# Fitting an antibody to a HigA antitoxin

A glutamate on one helix of the target, a bacterial HigA family addiction module antitoxin, meets the first heavy-chain loop of an antibody Fv. Beside it lies a hydrophobic patch, with positively charged residues at the edges of the site.

Target sequence: MVPRTRIPTHPGVILLREFLETVGISPAKLARHLGVPRSKVREIVSGTSAVEADMAWLLAGAFGTSPEFWIRLQNAYDLAVSRQARTDERLTGRV

Starting antibody: VH: EVQLVESGGGLVQPGGSLRLSCAASGFNIDHHEIHWVRQAPGKGLEWVAAIGVDGEITYYADSVKGRFTISADTSKNTAYLQMNSLRAEDTAVYYCSRFHKILGLSVWGQGTLVTVSS VL: DIQMTQSPSSLSASVGDRVTITCRASQDIKNYLAWYQQKPGKAPKLLIYSADELHSGVPSRFSGSRSGTDFTLTISSLQPEDFATYYCQQGKNFWLTFGQGTKVEIK

Folding the sequences together gives this model.
């Protein structure tokens, strides 16, 4: 029995919880500040779309992070989700 | 909720050392820029130092460069300001704060007093 | 280095007065300017970010504006709780610069 691996928080959820909610800025206001469609920010903060290179640069400029900060968070999330899926396939294959 | 709490202030002689702590709760300290800002008695606010996201980059005011070191320990969710070779003009209340370029210094601690005198 | 020249250094006003405080940046800082309120013995509190955006929970009598490198904080009708010291702060670069402060006192 292989225990489930903890999945790190999606970078969009980190953006929402730690950057936006703590100061009361809406995703729509952030989108206007970044010059991107509202839907693009909404999909990211809900955890349904990845933070890709262009968005990583925009977030870095807005919040004083590096673009690599966002990309590393996204990569960690993606790898953990993939690892969990591969573990589940092994368990169901050995029933 | 979101909170920063400074500690480690006190009375120290000139030439001495002191380490300040800035404990964060409600967010991960290594995800944000942390700044130290000081205020001498009866004076205005003076920026001192900053540590960038993931602790990759540090910045210092000229008045403290070479004497102060900012760092962070992610396992304790705490930033530190190591102050060496202290001078009377370093006497101040030291605040830590979280900075974002578009949002400014939105979260502040309560401050900790450092007094440097003979 | 970016210098922030804040004026006046102090002012006396009555409840209900309109108060205006200015900061001038020594070079273009776009809208990376914040205003803070500080009461004696307390940490500063963010009022305005990005030159003209009200921080959550700040009363609407506070407003900020920008004209080039000149920035203004306005209190439209001064209230008793507004007697404090106000600071502007530029954040365009990684190192921050504060104005010298404006003490608003009761007349």
């Amino acid at each position: 029995m292989v225990p489930r691996t903890r999945i790190p928080t999606h970078p969009g959820v980190i953006l929402l919880r730690e950057f936006l909610e703590t100061v009361g800025i809406s995703p729509a206001k952030l989108a206007r500040h970044l010059g991107v469609p509202r839907s693009k920010v909404r999909e990211i903060v809900s955890g349904t779309s990845a933070v890709e290179a262009d968005m990583a640069w925009l977030l870095a400029g807005a919040f004083g992070t590096s673009p690599e900060f966002w990309i590393r968070l996204q990569n960690a999330y993606d790898l953990a989700v993939s690892r969990q899926a591969r573990t589940d396939e092994r368990l169901t294959g050995r029933v | 909720e979101v909170q920063l709490v400074e500690s480690g202030g006190g009375l120290v002689q000139p030439g001495g050392s002191l380490r300040l702590s800035c404990a964060a709760s409600g967010f991960n300290i290594d995800h944000h820029e942390i700044h130290w800002v000081r205020q001498a008695p009866g004076k205005g606010l003076e920026w001192v130092a900053a540590i960038g996201v993931d602790g990759e980059i540090t910045y210092y005011a000229d008045s403290v460069k070479g004497r102060f070191t900012i760092s962070a320990d992610t396992s304790k969710n705490t930033a530190y300001l190591q102050m060496n070779s202290l001078r009377a003009e370093d006497t101040a209340v030291y605040y830590c704060s979280r900075f974002h370029k578009i949002l400014g210094l939105s979260v502040w601690g309560q401050g900790t007093l450092v007094t440097v005198s003979s | 280095d970016i210098q922030m020249t804040q004026s006046p250094s102090s002012l006396s006003a009555s409840v209900g007065d309109r108060v205006t405080i200015t900061c001038r940046a020594s070079q273009d800082i776009k809208n990376y300017l914040a205003w803070y309120q500080q009461k004696p013995g307390k940490a500063p509190k963010l009022l305005i970010y990005s030159a003209d955006e009200l921080h959550s929970g700040v009363p609407s009598r506070f407003s900020g504006s920008r004209s080039g490198t000149d920035f203004t904080l306005t209190i439209s009708s001064l209230q008793p709780e507004d007697f404090a010291t106000y600071y502007c702060q530029q954040g365009k670069n990684f190192w921050l610069t504060f104005g010298q402060g404006t003490k608003v006192e009761i007349k």

HC and LC mark the antibody's heavy and light chains, each numbered sequentially, and residues without a chain label belong to the target. Each step makes one or two swaps in the template, the best design so far. All structures and outcomes here are computed predictions, and none has been confirmed by experiment.

## The heavy-chain loops

What happens with two new tyrosines, HC F27→Y/D54→Y, in CDR-H1 and CDR-H2? Predicted affinity falls, and the template stays. HC F27 had rested against target E18 and HC D54 had formed a salt bridge with target R72, but the variant cannot be placed reliably. Losing the charge pair is a plausible cause, though the swaps are not tested separately.

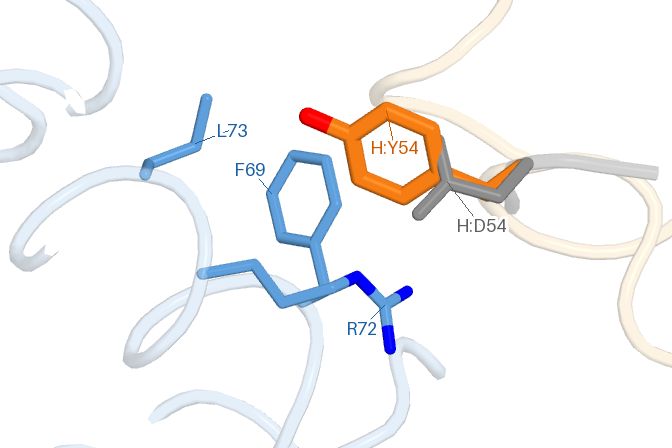
HC D54→Y, laid onto the earlier design's pose near target F69, R72 and L73, with the old side chain gray, the new one orange and target residues blue. Throughout, dashed lines are the polar contacts of just the one model drawn; only those that persist from model to model count as bonds in the text.

How does the antibody fare with HC N28→A/I102→P, in CDR-H1 and CDR-H3? Computed binding goes down, leaving no trustworthy pose. In the template, HC N28 hydrogen-bonds to target E18, while HC I102 sits against H33, A62 and F63 and shares a backbone hydrogen bond with A62. Proline restricts the backbone and lacks an amide hydrogen, so it may disturb that arrangement, but the alanine could also contribute.

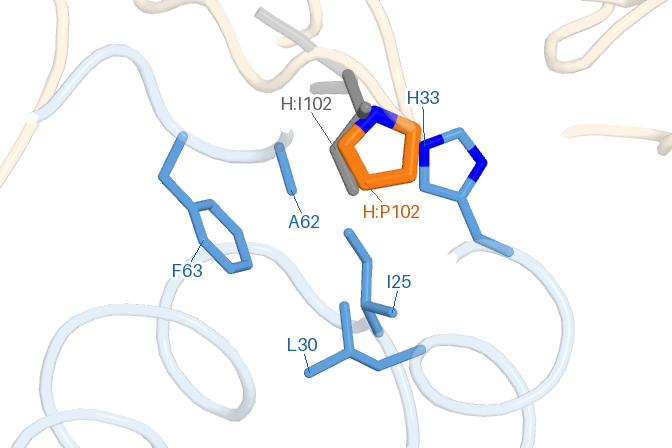
HC I102→P beside target I25, L30, H33, A62 and F63.

Does lengthening an acid by one carbon, HC D54→E, matter? Predicted affinity rises, and this becomes the template. The glutamate keeps the salt bridge to target R72 and adds contact with F69. The extra methylene probably lets it lean on the ring while its charge still reaches the arginine.

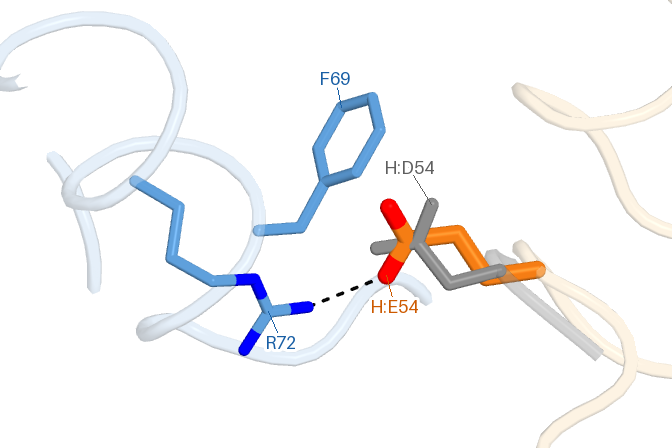
HC D54→E with target F69 and R72.

What about trading a CDR-H3 lysine for a short amide, HC K101→N? Predicted affinity is lower, so the lysine remains. Both residues make a backbone hydrogen bond with target A62, and the asparagine also packs against A62 and bonds to the backbone of G61. These added contacts do not explain the loss.

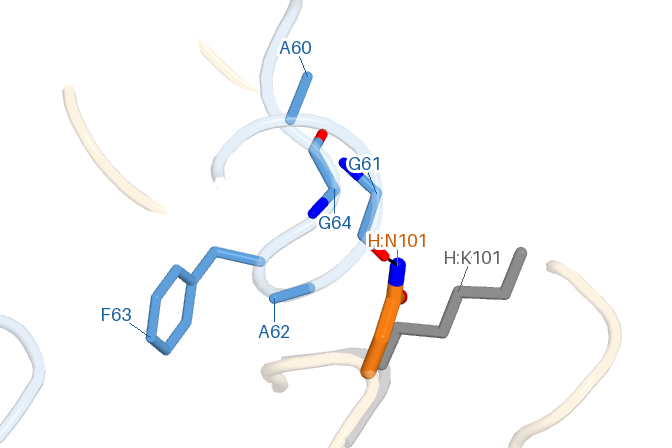
HC K101→N along the target stretch from A60 to G64.

## The light-chain edge

What follows from LC H55→N, in CDR-L2? Computed binding goes down, and the swap is dropped. In this template the histidine only grazes target V23, as does the asparagine, so the contacts offer no clear reason.

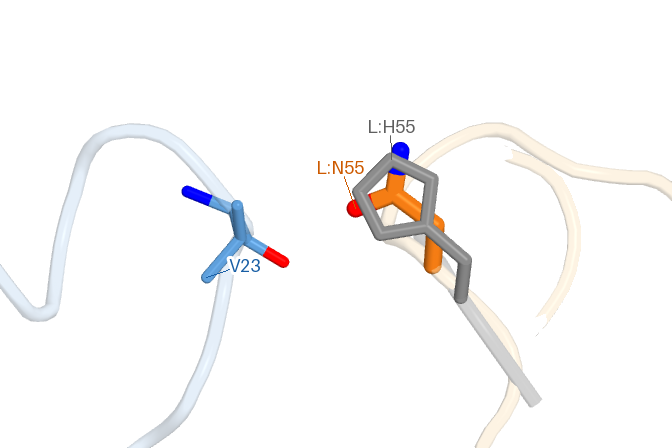
LC H55→N next to target V23.

And if a framework tyrosine becomes an acid, LC Y49→E? Predicted affinity falls sharply. The tyrosine lies against target I25, whereas the variant has no dependable placement. Putting a charge where a ring covered a hydrophobic side chain is probably costly, even with target K29 nearby.

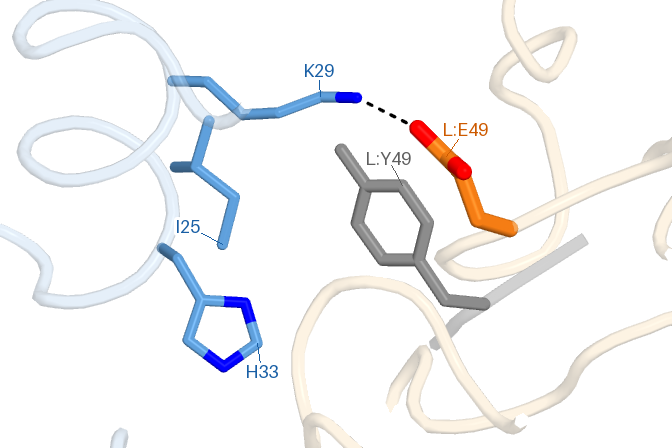
LC Y49→E near target I25, K29 and H33.

## Around the hydrophobic patch

Does moving a side-chain branch, HC I102→L, make a difference? Predicted affinity is higher, and the leucine is carried forward. It preserves the backbone bond to target A62 and the packing against H33 and A62, but gives up contact with F63. Leucine's shape may sit more comfortably here, although the contacts alone do not account for the gain.

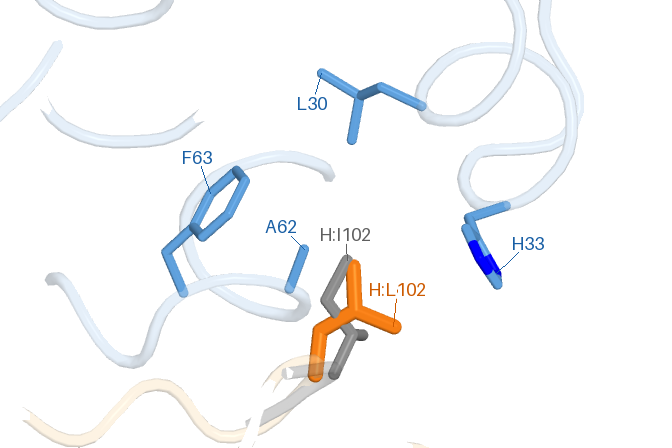
HC I102→L among target L30, H33, A62 and F63.

What comes of HC E33→F/S106→N, which enlarges one residue in CDR-H1 and another in CDR-H3? Computed binding goes down steeply, and the pose becomes uncertain. HC E33 had just brushed target G64, and HC S106 had nestled against V23. Either larger side chain might crowd the interface, and this step cannot tell them apart.

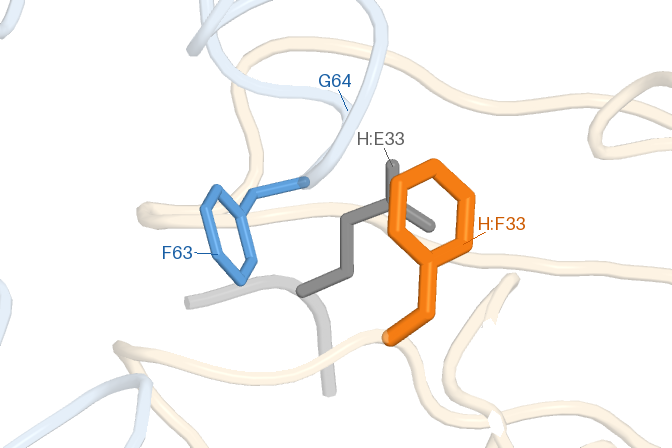
HC E33→F by target F63 and G64.

Suppose two histidines are replaced together, HC H31→A/H100→F: which way does the prediction move? Predicted affinity is far lower, with no reliable complex to inspect. In the template, HC H31 touches target I14, E18 and F69 and hydrogen-bonds to E18, while HC H100 lies against F19 and F63. Alanine can supply neither a ring nor a side-chain hydrogen bond, which makes it a suspect.

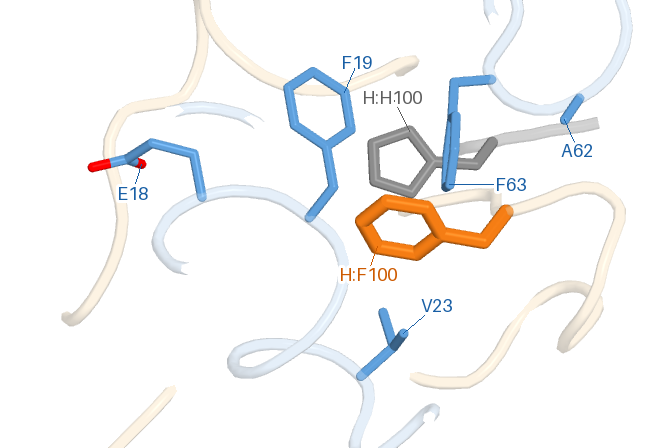
HC H100→F with target E18, F19, V23, A62 and F63.

What if the same phenylalanine comes with a different partner, as HC E33→Q/H100→F? Predicted affinity rises, and both swaps enter the template. HC Q33 hydrogen-bonds to the backbone of target G64, which the glutamate hardly reached; an amide can donate such a bond, as a carboxylate cannot. HC F100 retains F19 and F63 and adds V23, all suitable neighbours for a nonpolar ring. Neither swap earns sole credit, but the result suggests that HC H31→A drove the previous loss.

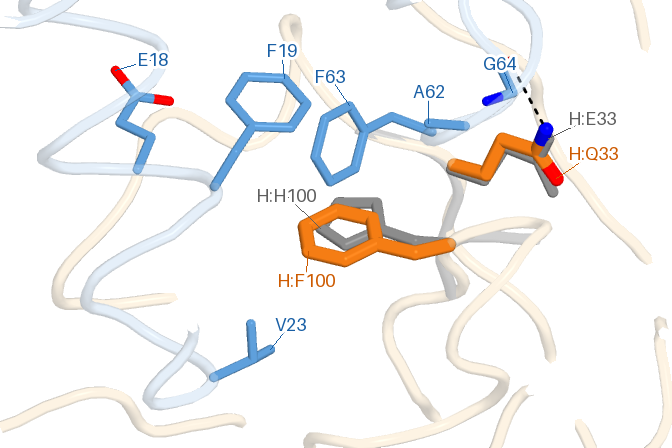
HC E33→Q/H100→F with target E18, F19, V23, A62, F63 and G64.

How does HC L103→F/LC F94→R, changing the third loop of each chain, turn out? Computed binding goes up, and the template takes both. HC L103 touched target V23 and I25, whereas the phenylalanine spans I25, H33 and F63. The backbone bond from HC K101 also moves from A62 to F63. LC position 94 has no consistent target contact before or after, so the broader ring is the likelier explanation, though an indirect effect of the arginine remains possible.

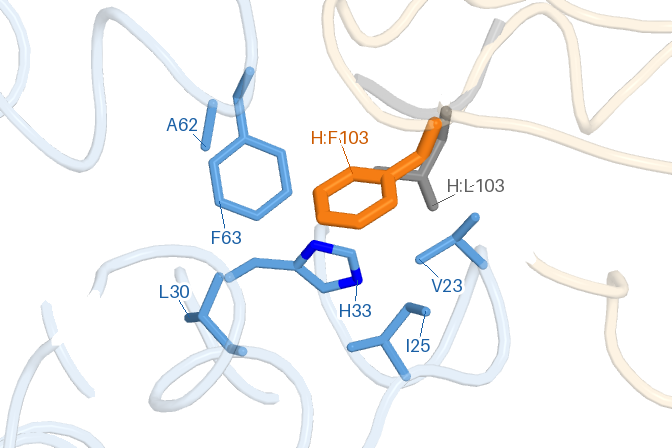
HC L103→F amid target V23, I25, L30, H33, A62 and F63.

## The glutamate and the surrounding surface

What does a positive charge near target E18 do, through HC N28→R? Predicted affinity is essentially unchanged, and the asparagine stays. Both residues bond to E18 through their own backbone, and the arginine forms no salt bridge with it.

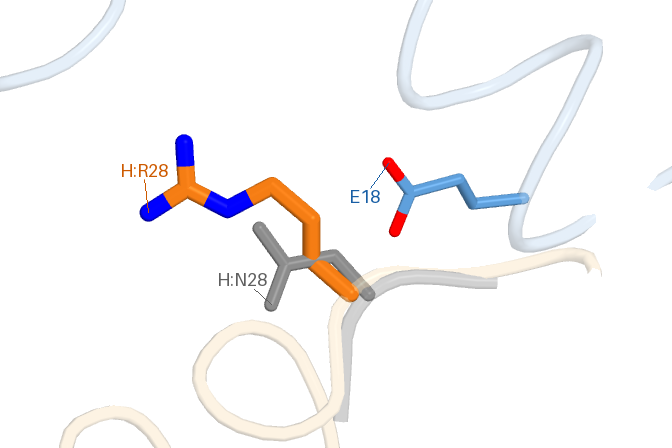
HC N28→R beside target E18.

Does adding a hydroxyl, HC F103→Y, alter the picture? Computed binding holds about level, so the template keeps phenylalanine. Tyrosine maintains contact with target I25, H33 and F63, reaches V23 and hydrogen-bonds to H33. Elsewhere, LC Y49 gains contact with H33, but LC E53 loses its salt bridge to K29. The gains and the loss may cancel.

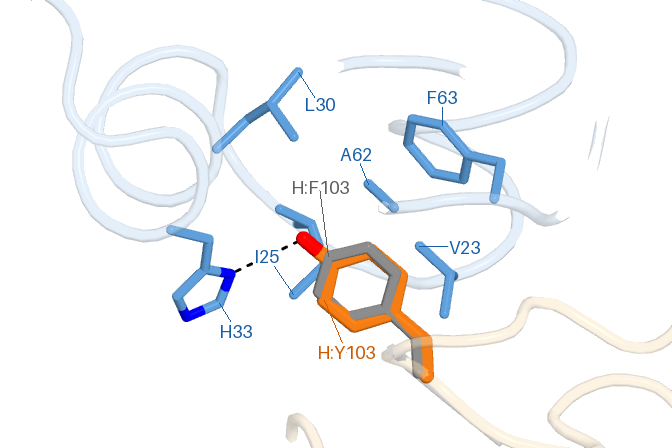
HC F103→Y amid target V23, I25, L30, H33, A62 and F63.

What is the effect of shrinking a CDR-H1 histidine, HC H32→S? Predicted affinity falls. The histidine hydrogen-bonds to target E18 and presses against E18 and F19, while serine, apparently too short, makes no lasting contact. Neighbouring HC H31 picks up F19, but that does not seem to compensate.

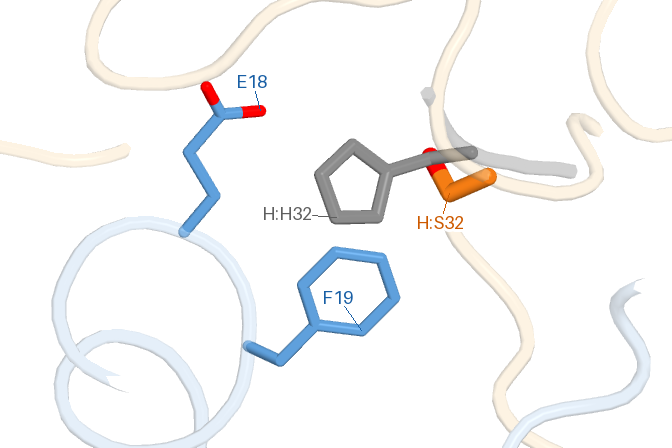
HC H32→S with target E18 and F19.

How about removing a charge from CDR-H2 with HC E56→M? Predicted affinity stays much the same, and the swap is not kept. Although HC E56 paired with target R72 in the starting design, it now only skims S66, and methionine finds no steady partner. There appears to be little to lose here.

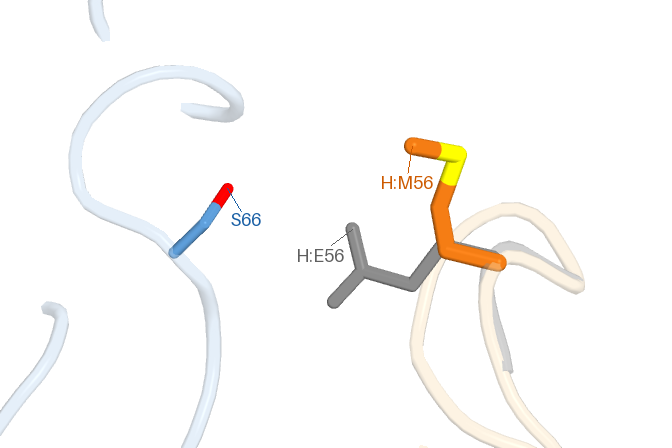
HC E56→M near target S66.

Does a smaller side chain, HC N28→S, behave differently from the arginine tried there? Computed binding again roughly matches that of the template, which stays as it is. Serine keeps the backbone bond to target E18, consistent with a contact that depends little on the side chain.

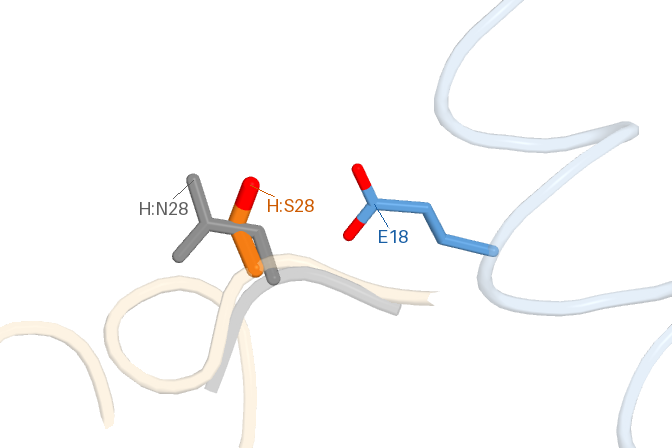
HC N28→S beside target E18.

What happens when CDR-H1 gains a phenylalanine and CDR-H3 gives one up, in HC H31→F/F103→L? Predicted affinity falls a long way, and neither swap is retained. HC F31 touches target I14, E18, F19 and F69 but lacks the histidine's hydrogen bond to E18. HC L103 merely grazes V23, where the ring had covered I25, H33 and F63.

The pose also shifts. HC F27 moves from target E18 to T22, HC V2 leaves T22, and HC N28 loses its bond to E18, while HC H32 gains contact with T22 and a bond to the E18 backbone. Both swaps remove plausible anchors, so neither can be blamed alone.

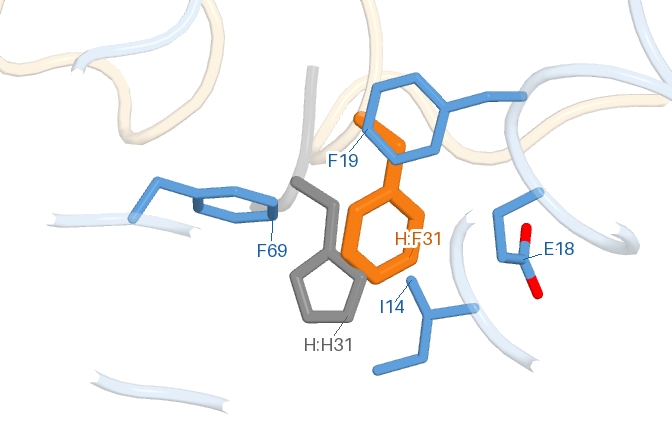
HC H31→F with target I14, E18, F19 and F69.

## The interface as a whole

The best design carries HC E33→Q/D54→E/H100→F/I102→L/L103→F and LC F94→R. Its predicted affinity is far higher than the starting antibody's, and its interface is modelled with confidence.

Its sequence: VH: EVQLVESGGGLVQPGGSLRLSCAASGFNIDHHQIHWVRQAPGKGLEWVAAIGVEGEITYYADSVKGRFTISADTSKNTAYLQMNSLRAEDTAVYYCSRFFKLFGLSVWGQGTLVTVSS VL: DIQMTQSPSSLSASVGDRVTITCRASQDIKNYLAWYQQKPGKAPKLLIYSADELHSGVPSRFSGSRSGTDFTLTISSLQPEDFATYYCQQGKNRWLTFGQGTKVEIK

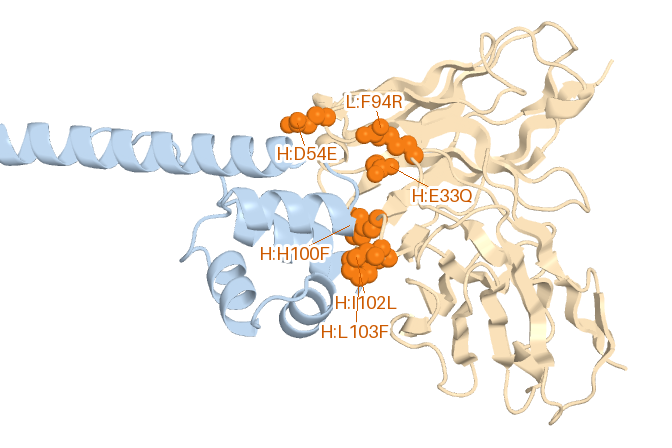
The whole final complex, with the target pale blue, the antibody pale orange and side chains that differ from the start as orange spheres.

The predictions favor nonpolar CDR-H3 side chains over the hydrophobic patch: HC F100 against target F19, V23 and F63, HC L102 against A62, and phenylalanine or tyrosine at HC 103 across I25, H33 and F63. Alongside them, the backbones of HC K101 and HC L102 pair with the target's backbone, and HC Q33 bonds to that of G64.

Around target E18, they favor histidines at HC 31 and 32, which can both pack and hydrogen-bond. At the edges, the preferred design sets acids against positive charges, HC E54 at R72 and LC E53 at K29 and R32, and keeps LC Y49 on I25 and LC H55 by V23. HC 28 and 56 appear to allow some variety.

The predictions argue against an acid at LC 49, a small residue at HC 32, and asparagine at HC 101 or LC 55. Less certainly, since the evidence comes from paired swaps, they also discourage replacing HC H31, removing the acid at HC 54, placing proline at HC 102, or adding bulk at HC 33 or 106.